# Designing a minibinder against a Mor transcription activator family protein

A single tryptophan, the only one in the chain, sits in a loop at this target's binding site, amid helices bearing both hydrophobic and charged side chains. The target is a Mor transcription activator family protein from Eubacteriales, possibly just one domain of it, and the binder is a helical miniprotein of 93 residues.

Target sequence: MSYISAEKVLPTELINQIHKYVSGECLYIPVMHKKRKVWGMKSGYRQELDIRDSNIFALHQKGISVSELSEKYFLSEKSIYRIISKMSSIM

Starting binder: NSPYAIIAGIATEAADELIELAGDPENDPEEVLSLLEQFEYVLEKLLKKLRREERNGGRDSEELKRDRRRAIEGVEILLENVREIIKKVMAQQ

The predicted pose of the binder on its target:
């Protein structure tokens, strides 16, 4: 069966709603009232991640600090170090 | 319901969803790790905001203070779980 139901909610949507709340917007995630689950990842997500990680690595080589990358990409410094290390081992 | 009650509910439901996501062998481990790292970041920011509101909310109603405390505790537990799952996923690679 190829039908994608209304129950398919991407984890990135939940992350985005929490970001909006942290920024002072209203929290209105209805998933709690309907018991919707966070599941599945959209087609092409891996390619988006590969591009993101390549950009992080390139900026770091240009001298952008891990702290600045953390803020720009909304990832902890630990996560930025992991990505840089991964990309260094590929090159 | 208050925003804090909604947050506490999210924290409860999200833990189960994250375990399911991380345990599904069809999911790409790198994609799962990225989502977990994004959750970790946003939960850290959320917790900081909640803790700031607790410090500034001494004049709030007792009900609101209780809801806020429950939200803080729920997010703290969720964040700990996310960090443990990240370790597990990284160890499997």
């Amino acid at each position: 069966m190829s039908y994608i139901s209304a129950e398919k909610v991407l984890p990135t949507e939940l992350i985005n709603q929490i970001h909006k709340y942290v920024s002072g917007e209203c929290l209105y995630i209805p998933v709690m009232h309907k018991k919707r689950k966070v599941w599945g990842m959209k087609s092409g997500y891996r390619q988006e991640l590969d591009i993101r990680d390549s950009n992080i690595f390139a900026l770091h080589q240009k001298g952008i600090s891990v702290s600045e990358l953390s803020e720009k990409y909304f990832l902890s410094e630990k996560s930025i170090y992991r990505i840089i290390s991964k990309m260094s081992s590929i090159m | 319901n208050s925003p804090y009650a909604i947050i506490a509910g999210i924290a409860t439901e999200a833990a189960d969803e994250l375990i399911e996501l991380a345990g599904d062998p069809e999911n790409d481990p790198e994609e799962v790790l990225s989502l977990l790292e994004q959750f970790e970041y946003v939960l850290e920011k959320l917790l900081k905001k909640l803790r700031r509101e607790e410090r500034n909310g001494g004049r709030d109603s007792e009900e609101l203070k209780r809801d806020r405390r429950r939200a803080i505790e729920g997010v703290e537990i969720l964040l700990e779980n996310v960090r443990e799952i990240i370790k597990k996923v990284m160890a499997q690679q």

All structures and effects described here are computed predictions about the interface, not measurements. Each round mutates the baseline, meaning the best design so far, and is compared with it. Mutations always belong to the binder, whose second helix makes most of the starting contacts.

## Round 1: D28P/E37D

With D28P/E37D, predicted affinity falls. The binder's D28, in a loop, forms a salt bridge with target R46, and proline gives this up. On helix 2, the shorter D37 still pairs with target R82 but no longer lies against it or S79. The binder's E30 also trades R82 for R46. Either mutation could be responsible.

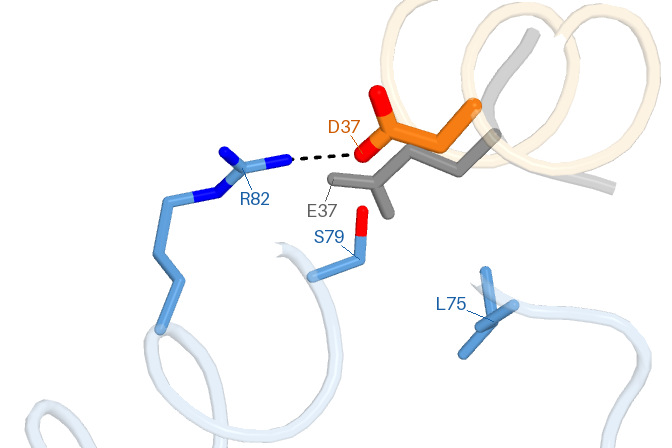
E37D beside target L75, S79 and R82, with the old side chain gray, the new one orange and target residues blue. Dashes in these pictures mark polar contacts in a single prediction; the description keeps to bonds found in a majority of the models.

## Round 2: E31L/V32R

The predicted effect of E31L/V32R is strongly negative. The binder's E31, on helix 2, nestles among target M41, Y45, R46 and L49 and hydrogen-bonds to the R46 backbone, while its neighbor V32 only grazes M41. The variant cannot be placed reliably. Leucine's inability to make that side-chain hydrogen bond is one plausible cause, and the added arginine is another.

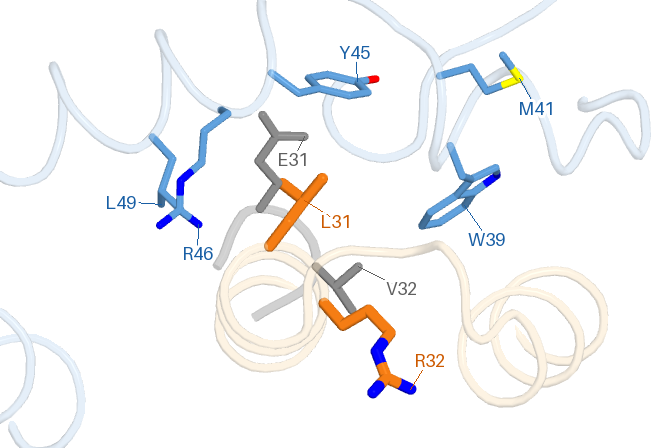
E31L/V32R with target W39, M41, Y45, R46 and L49.

## Round 3: Q38E/E53P

Q38E/E53P is expected to be a weaker binder. Glutamate at binder position 38 keeps the contact with target I15 but loses glutamine's hydrogen bond to Y45, perhaps leaving a charge poorly satisfied. Proline at 53 removes a marginal contact with target Y21 and may also strain helix 2.

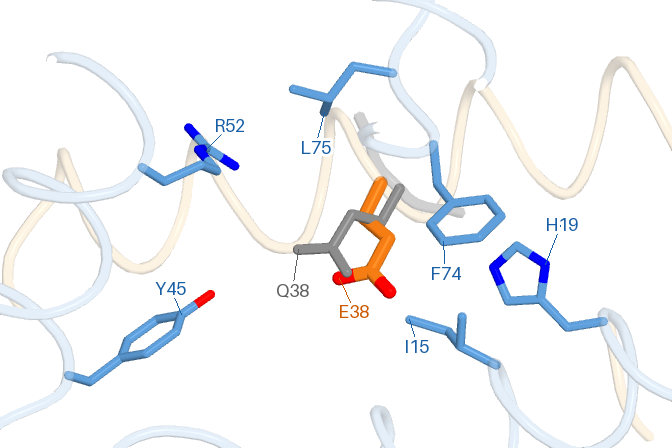
Q38E among target I15, H19, Y45, R52, F74 and L75.

## Round 4: E30A/F39L

Predicted affinity is lower for E30A/F39L. The binder's E30 lies near the like-charged target D53, but also forms salt bridges with R82 and K86. Alanine removes the repulsion and the attractions together. Further along helix 2, leucine at 39 retains target I15 but lets go of L14, so both electrostatics and hydrophobic coverage may suffer.

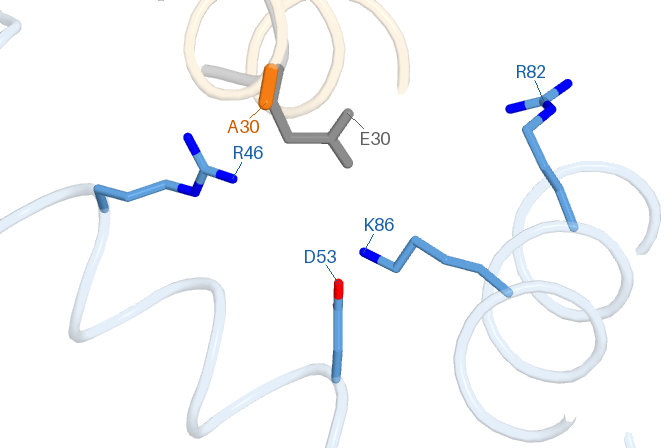
E30A near target R46, D53, R82 and K86.

## Round 5: D28N/E31K

D28N/E31K is predicted to bind far more weakly. The model finds no dependable arrangement for the complex. Both original binder residues are acids that contact target R46. Neutralizing one and reversing the other probably makes this part of the binder a poor match for the arginine.

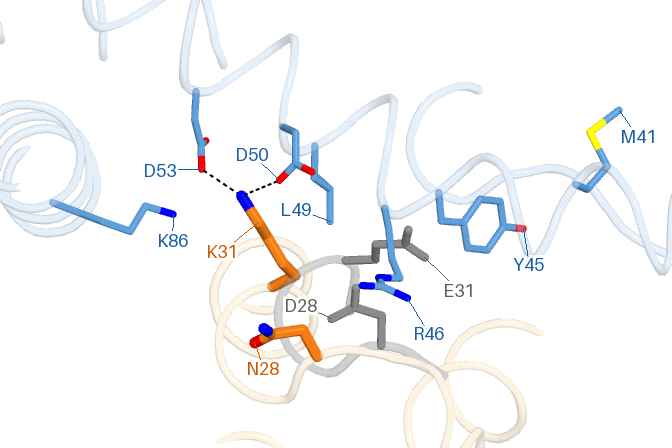
D28N/E31K near target M41, Y45, R46, L49 and D50.

## Round 6: L33Y/E44M

For L33Y/E44M, predicted affinity falls sharply. Tyrosine at binder position 33 rests against target R82, as leucine does, and methionine at 44 loses only a faint contact with target S76. Yet the whole binder shifts, and its P3 and N27 leave target Y21 and M41. The local contacts do not explain so large a change.

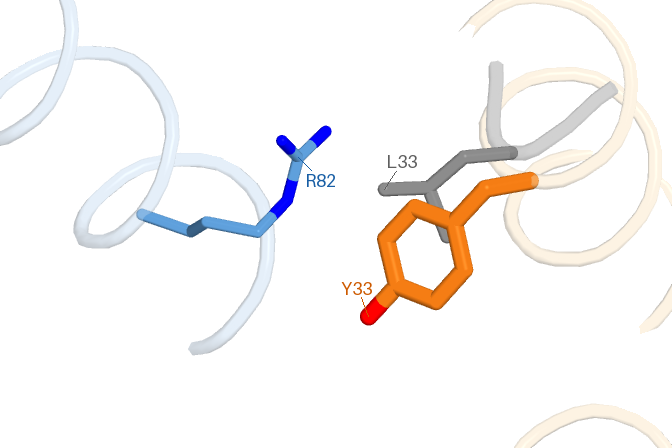
L33Y beside target R82.

## Round 7: E40R

E40R alone has a strongly negative predicted effect. The binder's E40, on helix 2, merely brushes target S76 and S79, yet with arginine the binding mode becomes uncertain. Target K78 and R82 belong to the same stretch, so a long, positive side chain may be repelled. Even a position with little direct contact can be sensitive to substitution.

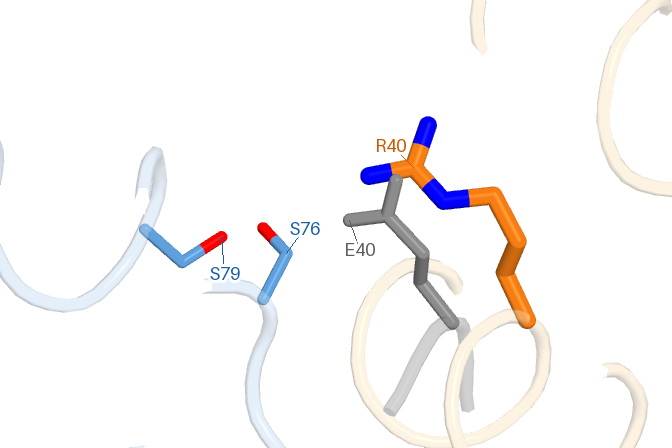
E40R near target S76 and S79.

## Round 8: E20I/L46D

E20I/L46D is expected to be a much weaker binder, and no trustworthy complex emerges. The binder's E20, on helix 1, has no consistent partner, whereas its L46, on helix 2, sits against target I18, Y21 and V22. Aspartate is the likelier culprit, since burying a charge in a hydrophobic patch is costly, although it is not tested alone.

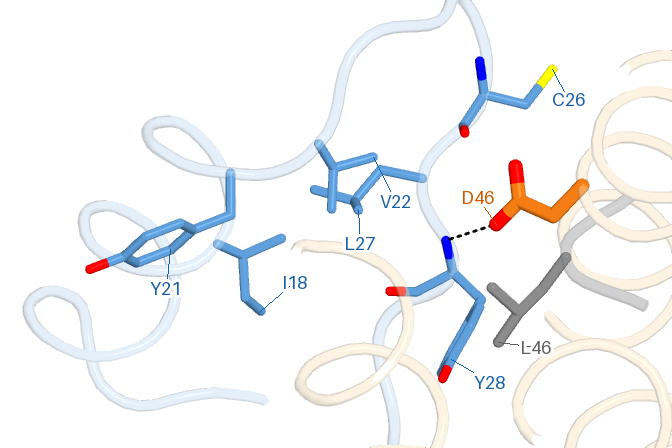
L46D facing target I18, Y21, V22 and L27.

## Round 9: E30W/Q38Y

Predicted affinity is far lower with E30W/Q38Y. Large aromatic rings replace the binder side chains that bridge to target R82 and K86 and hydrogen-bond to Y45. The variant has no reliable placement, so lost polar interactions cannot be told apart from possible crowding.

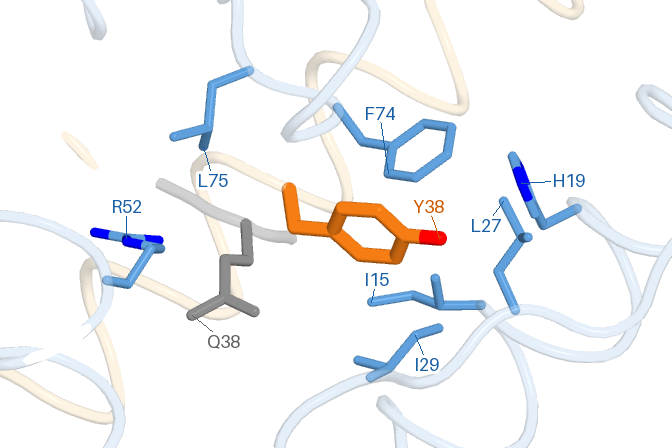
Q38Y among target I15, H19, R52, F74 and L75.

## Round 10: V42A

With V42A, predicted affinity rises. Valine at this helix 2 position touches target I15, I18 and H19, and alanine keeps only I18 and H19. However, the binder's F39 now reaches target I18, and its Y41 reaches S76. The smaller side chain, which also favors helix formation, may let these aromatic neighbors settle more closely. V42A joins the baseline.

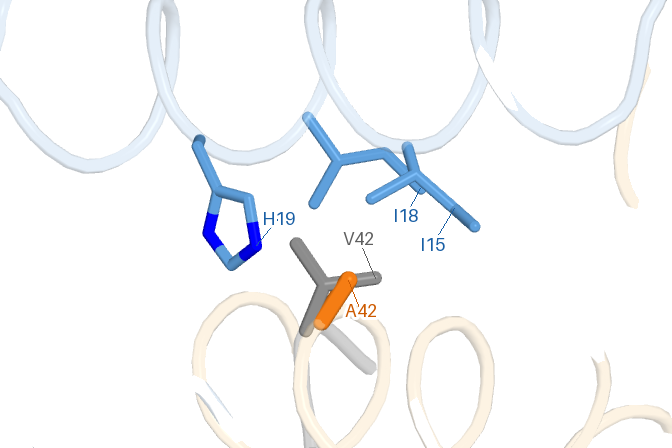
V42A against target I15, I18 and H19.

## Round 11: E17D/D28I

E17D/D28I is predicted to bind much more weakly. In the current baseline, the binder's E17, on helix 1, lies against target W39 and forms a salt bridge with K8, while its D28 pairs with R46. Aspartate may be too short for the former contacts, and isoleucine cannot make the latter. The variant's position is too uncertain to check either idea.

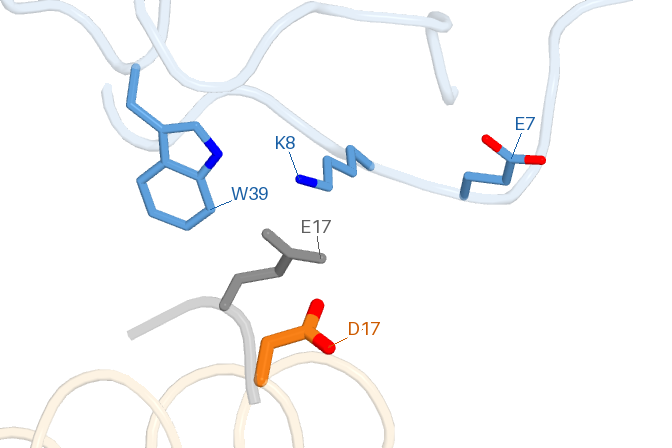
E17D, with the variant laid onto the earlier design's pose, near target E7, K8 and W39.

## Round 12: N27F/E37Q

The predicted effect of N27F/E37Q is large and negative. Phenylalanine in the binder's loop fails to keep asparagine's contact with target M41. Glutamine at 37 has glutamate's length without its charge, and it loses the salt bridge to target R82, only skimming L75, S79 and R82. The binder also shifts, plausibly because both attachments loosen.

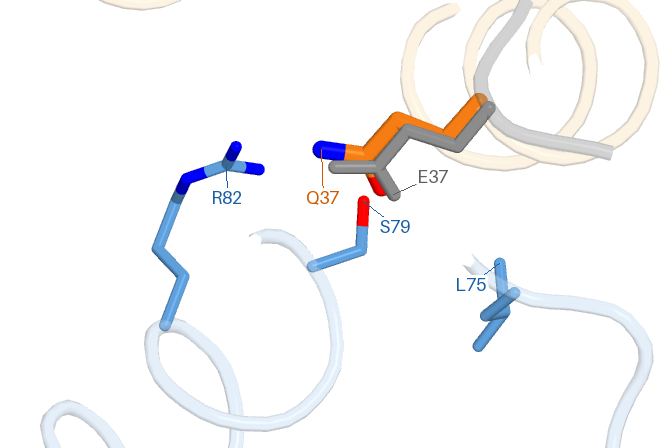
E37Q beside target L75, S79 and R82.

## Round 13: A14V/E17I

A14V/E17I is expected to be a stronger binder. On helix 1, alanine at 14 has no steady partner, but valine reaches target L14 and I15. Isoleucine at 17 gives up the contacts with target K8 and W39, including the salt bridge, and meets P11 instead. Added hydrophobic contact seems to outweigh the lost ion pair, though neither mutation can be credited alone. Both are carried forward.

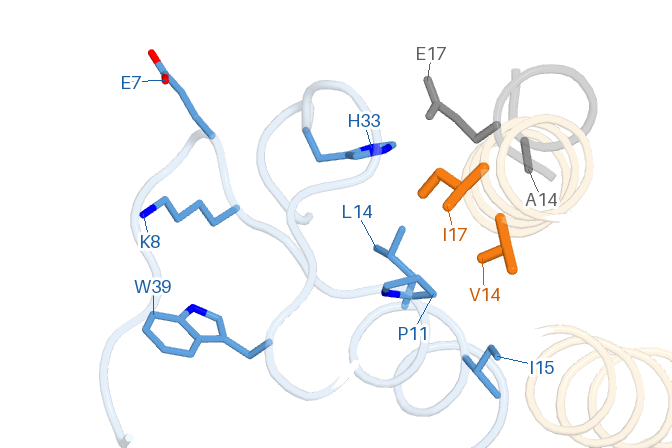
A14V/E17I near target K8, P11, L14, I15 and W39.

## Round 14: D28A/E37Q

Predicted affinity falls steeply with D28A/E37Q. Alanine at binder position 28 loses the salt bridge to target R46, and glutamine at 37 stays against S79 but loses the bridge to R82. The binder's unmutated E30 also parts from target R82 and K86, suggesting that these acids help hold one another in place.

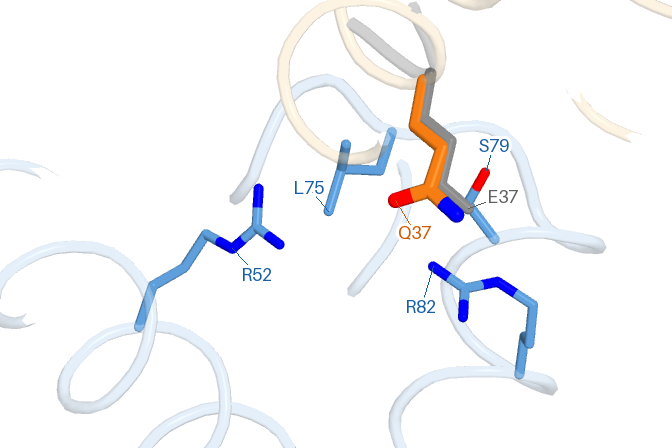
E37Q with target R52, L75, S79 and R82.

## Round 15: E30L/E37S

E30L/E37S leaves predicted affinity much lower. Leucine at binder position 30 still touches target R46 but cannot pair with R82 or K86. Serine at 37 hydrogen-bonds to target S79 and R82 in place of a salt bridge. Neutral hydrogen bonds and relief from target D53 apparently do not make up for the missing charges.

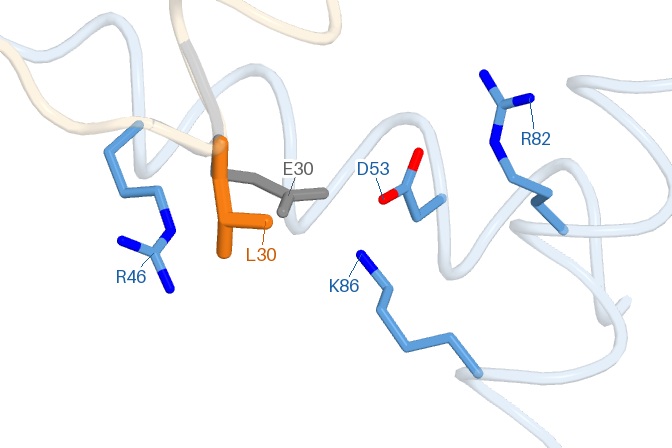
E30L near target R46, D53, R82 and K86.

## Round 16: F39H

F39H is predicted to bind far more weakly. The binder's F39 covers target I15 and I18, whereas histidine contacts P11 and I15. The binder shifts, and its I7 and V14 lose target I18 and I15, respectively. New polar contacts appear elsewhere, but the smaller, more polar ring seems a poor fit for this hydrophobic cluster.

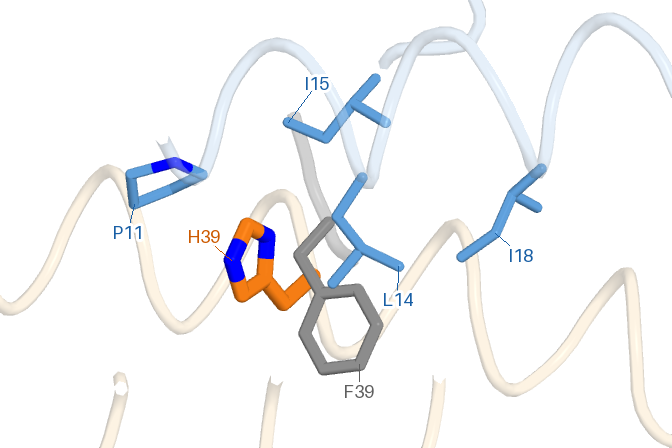
F39H among target P11, L14, I15 and I18.

## Round 17: E31R

With E31R, predicted affinity is far lower. Arginine at binder position 31 hydrogen-bonds to the backbone of target M41 and K42 and still touches Y45, but it abandons R46 and L49. The binder's E30 also loses its bridge to target R82. This single mutation supports the earlier hint that a positive charge is unwelcome beside R46.

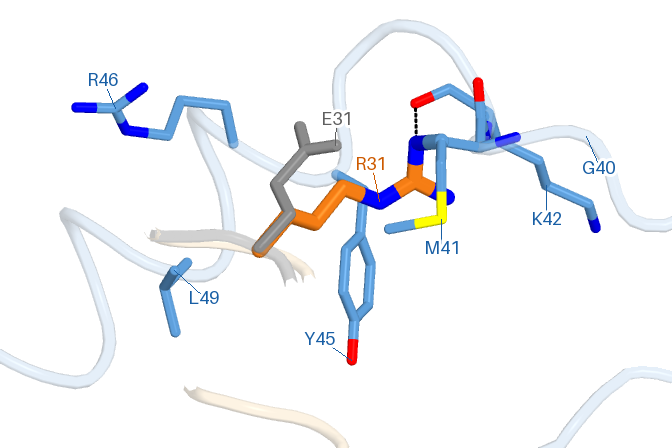
E31R near target M41, K42, Y45, R46 and L49.

## Round 18: E40T/E84A

The predicted effect of E40T/E84A is positive. In this baseline the binder's E40 forms a salt bridge with target K78, which threonine gives up, and position 84 on helix 3 has no steady target contact before or after. Elsewhere, the binder's I7 gains target L27 and its L21 gains G40, while its M90 leaves R82. These contacts offer no clear explanation, and neither mutation is isolated. Both are kept.

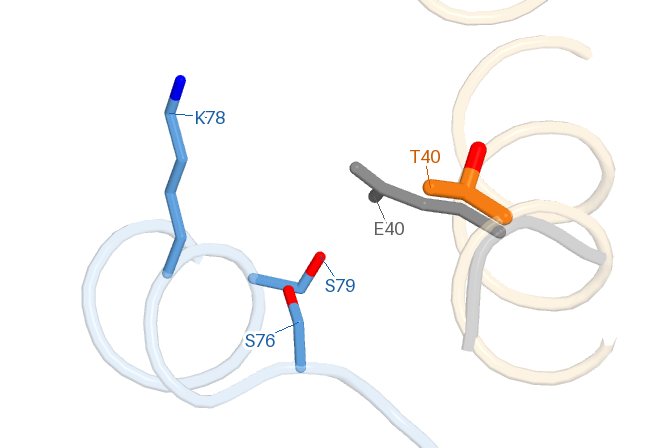
E40T near target S76, K78 and S79.

## The best design

The best design carries A14V/E17I/E40T/V42A/E84A. Its predicted affinity is far higher than that of the start, and its interface is modelled with confidence. In this model, the binder's I17 touches target W39 as well as P11.

Final binder: NSPYAIIAGIATEVADILIELAGDPENDPEEVLSLLEQFTYALEKLLKKLRREERNGGRDSEELKRDRRRAIEGVEILLENVRAIIKKVMAQQ

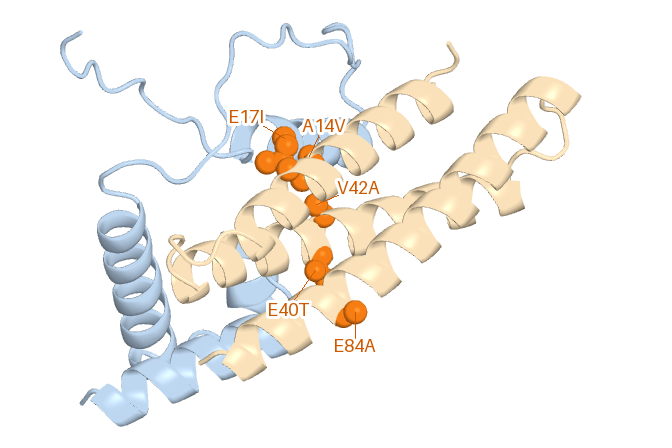
The whole final complex, with the target pale blue, the binder pale orange and side chains that differ from the start as orange spheres.

## What this target wants from a binder

The predictions favor hydrophobic coverage of target P11, L14, I15, I18, Y21 and V22. The binder supplies it with I7, I10, V14 and I17 on helix 1 and F39 and L46 on helix 2, with a small alanine preferred to valine at 42.

They also favor acids at binder positions 28, 30, 31 and 37, facing target R46, R82 and K86. Every variant altering one of these fares worse, although only position 31 is tested alone. Between the two regions, the binder's S34 and Q38 hydrogen-bond to target Y45, and its Y41 lies against H19, F74 and L75. S34 and Y41 are never mutated, so their importance is inferred from structure alone.

The clearest things to avoid are arginine at binder positions 31 and 40 and histidine at 39. Paired mutations also caution against a charge at 46 and aromatic bulk at 30 or 38. Not every salt bridge needs preserving: the predictions favor variants that give up those to target K8 and K78, while keeping those to R46, R82 and K86.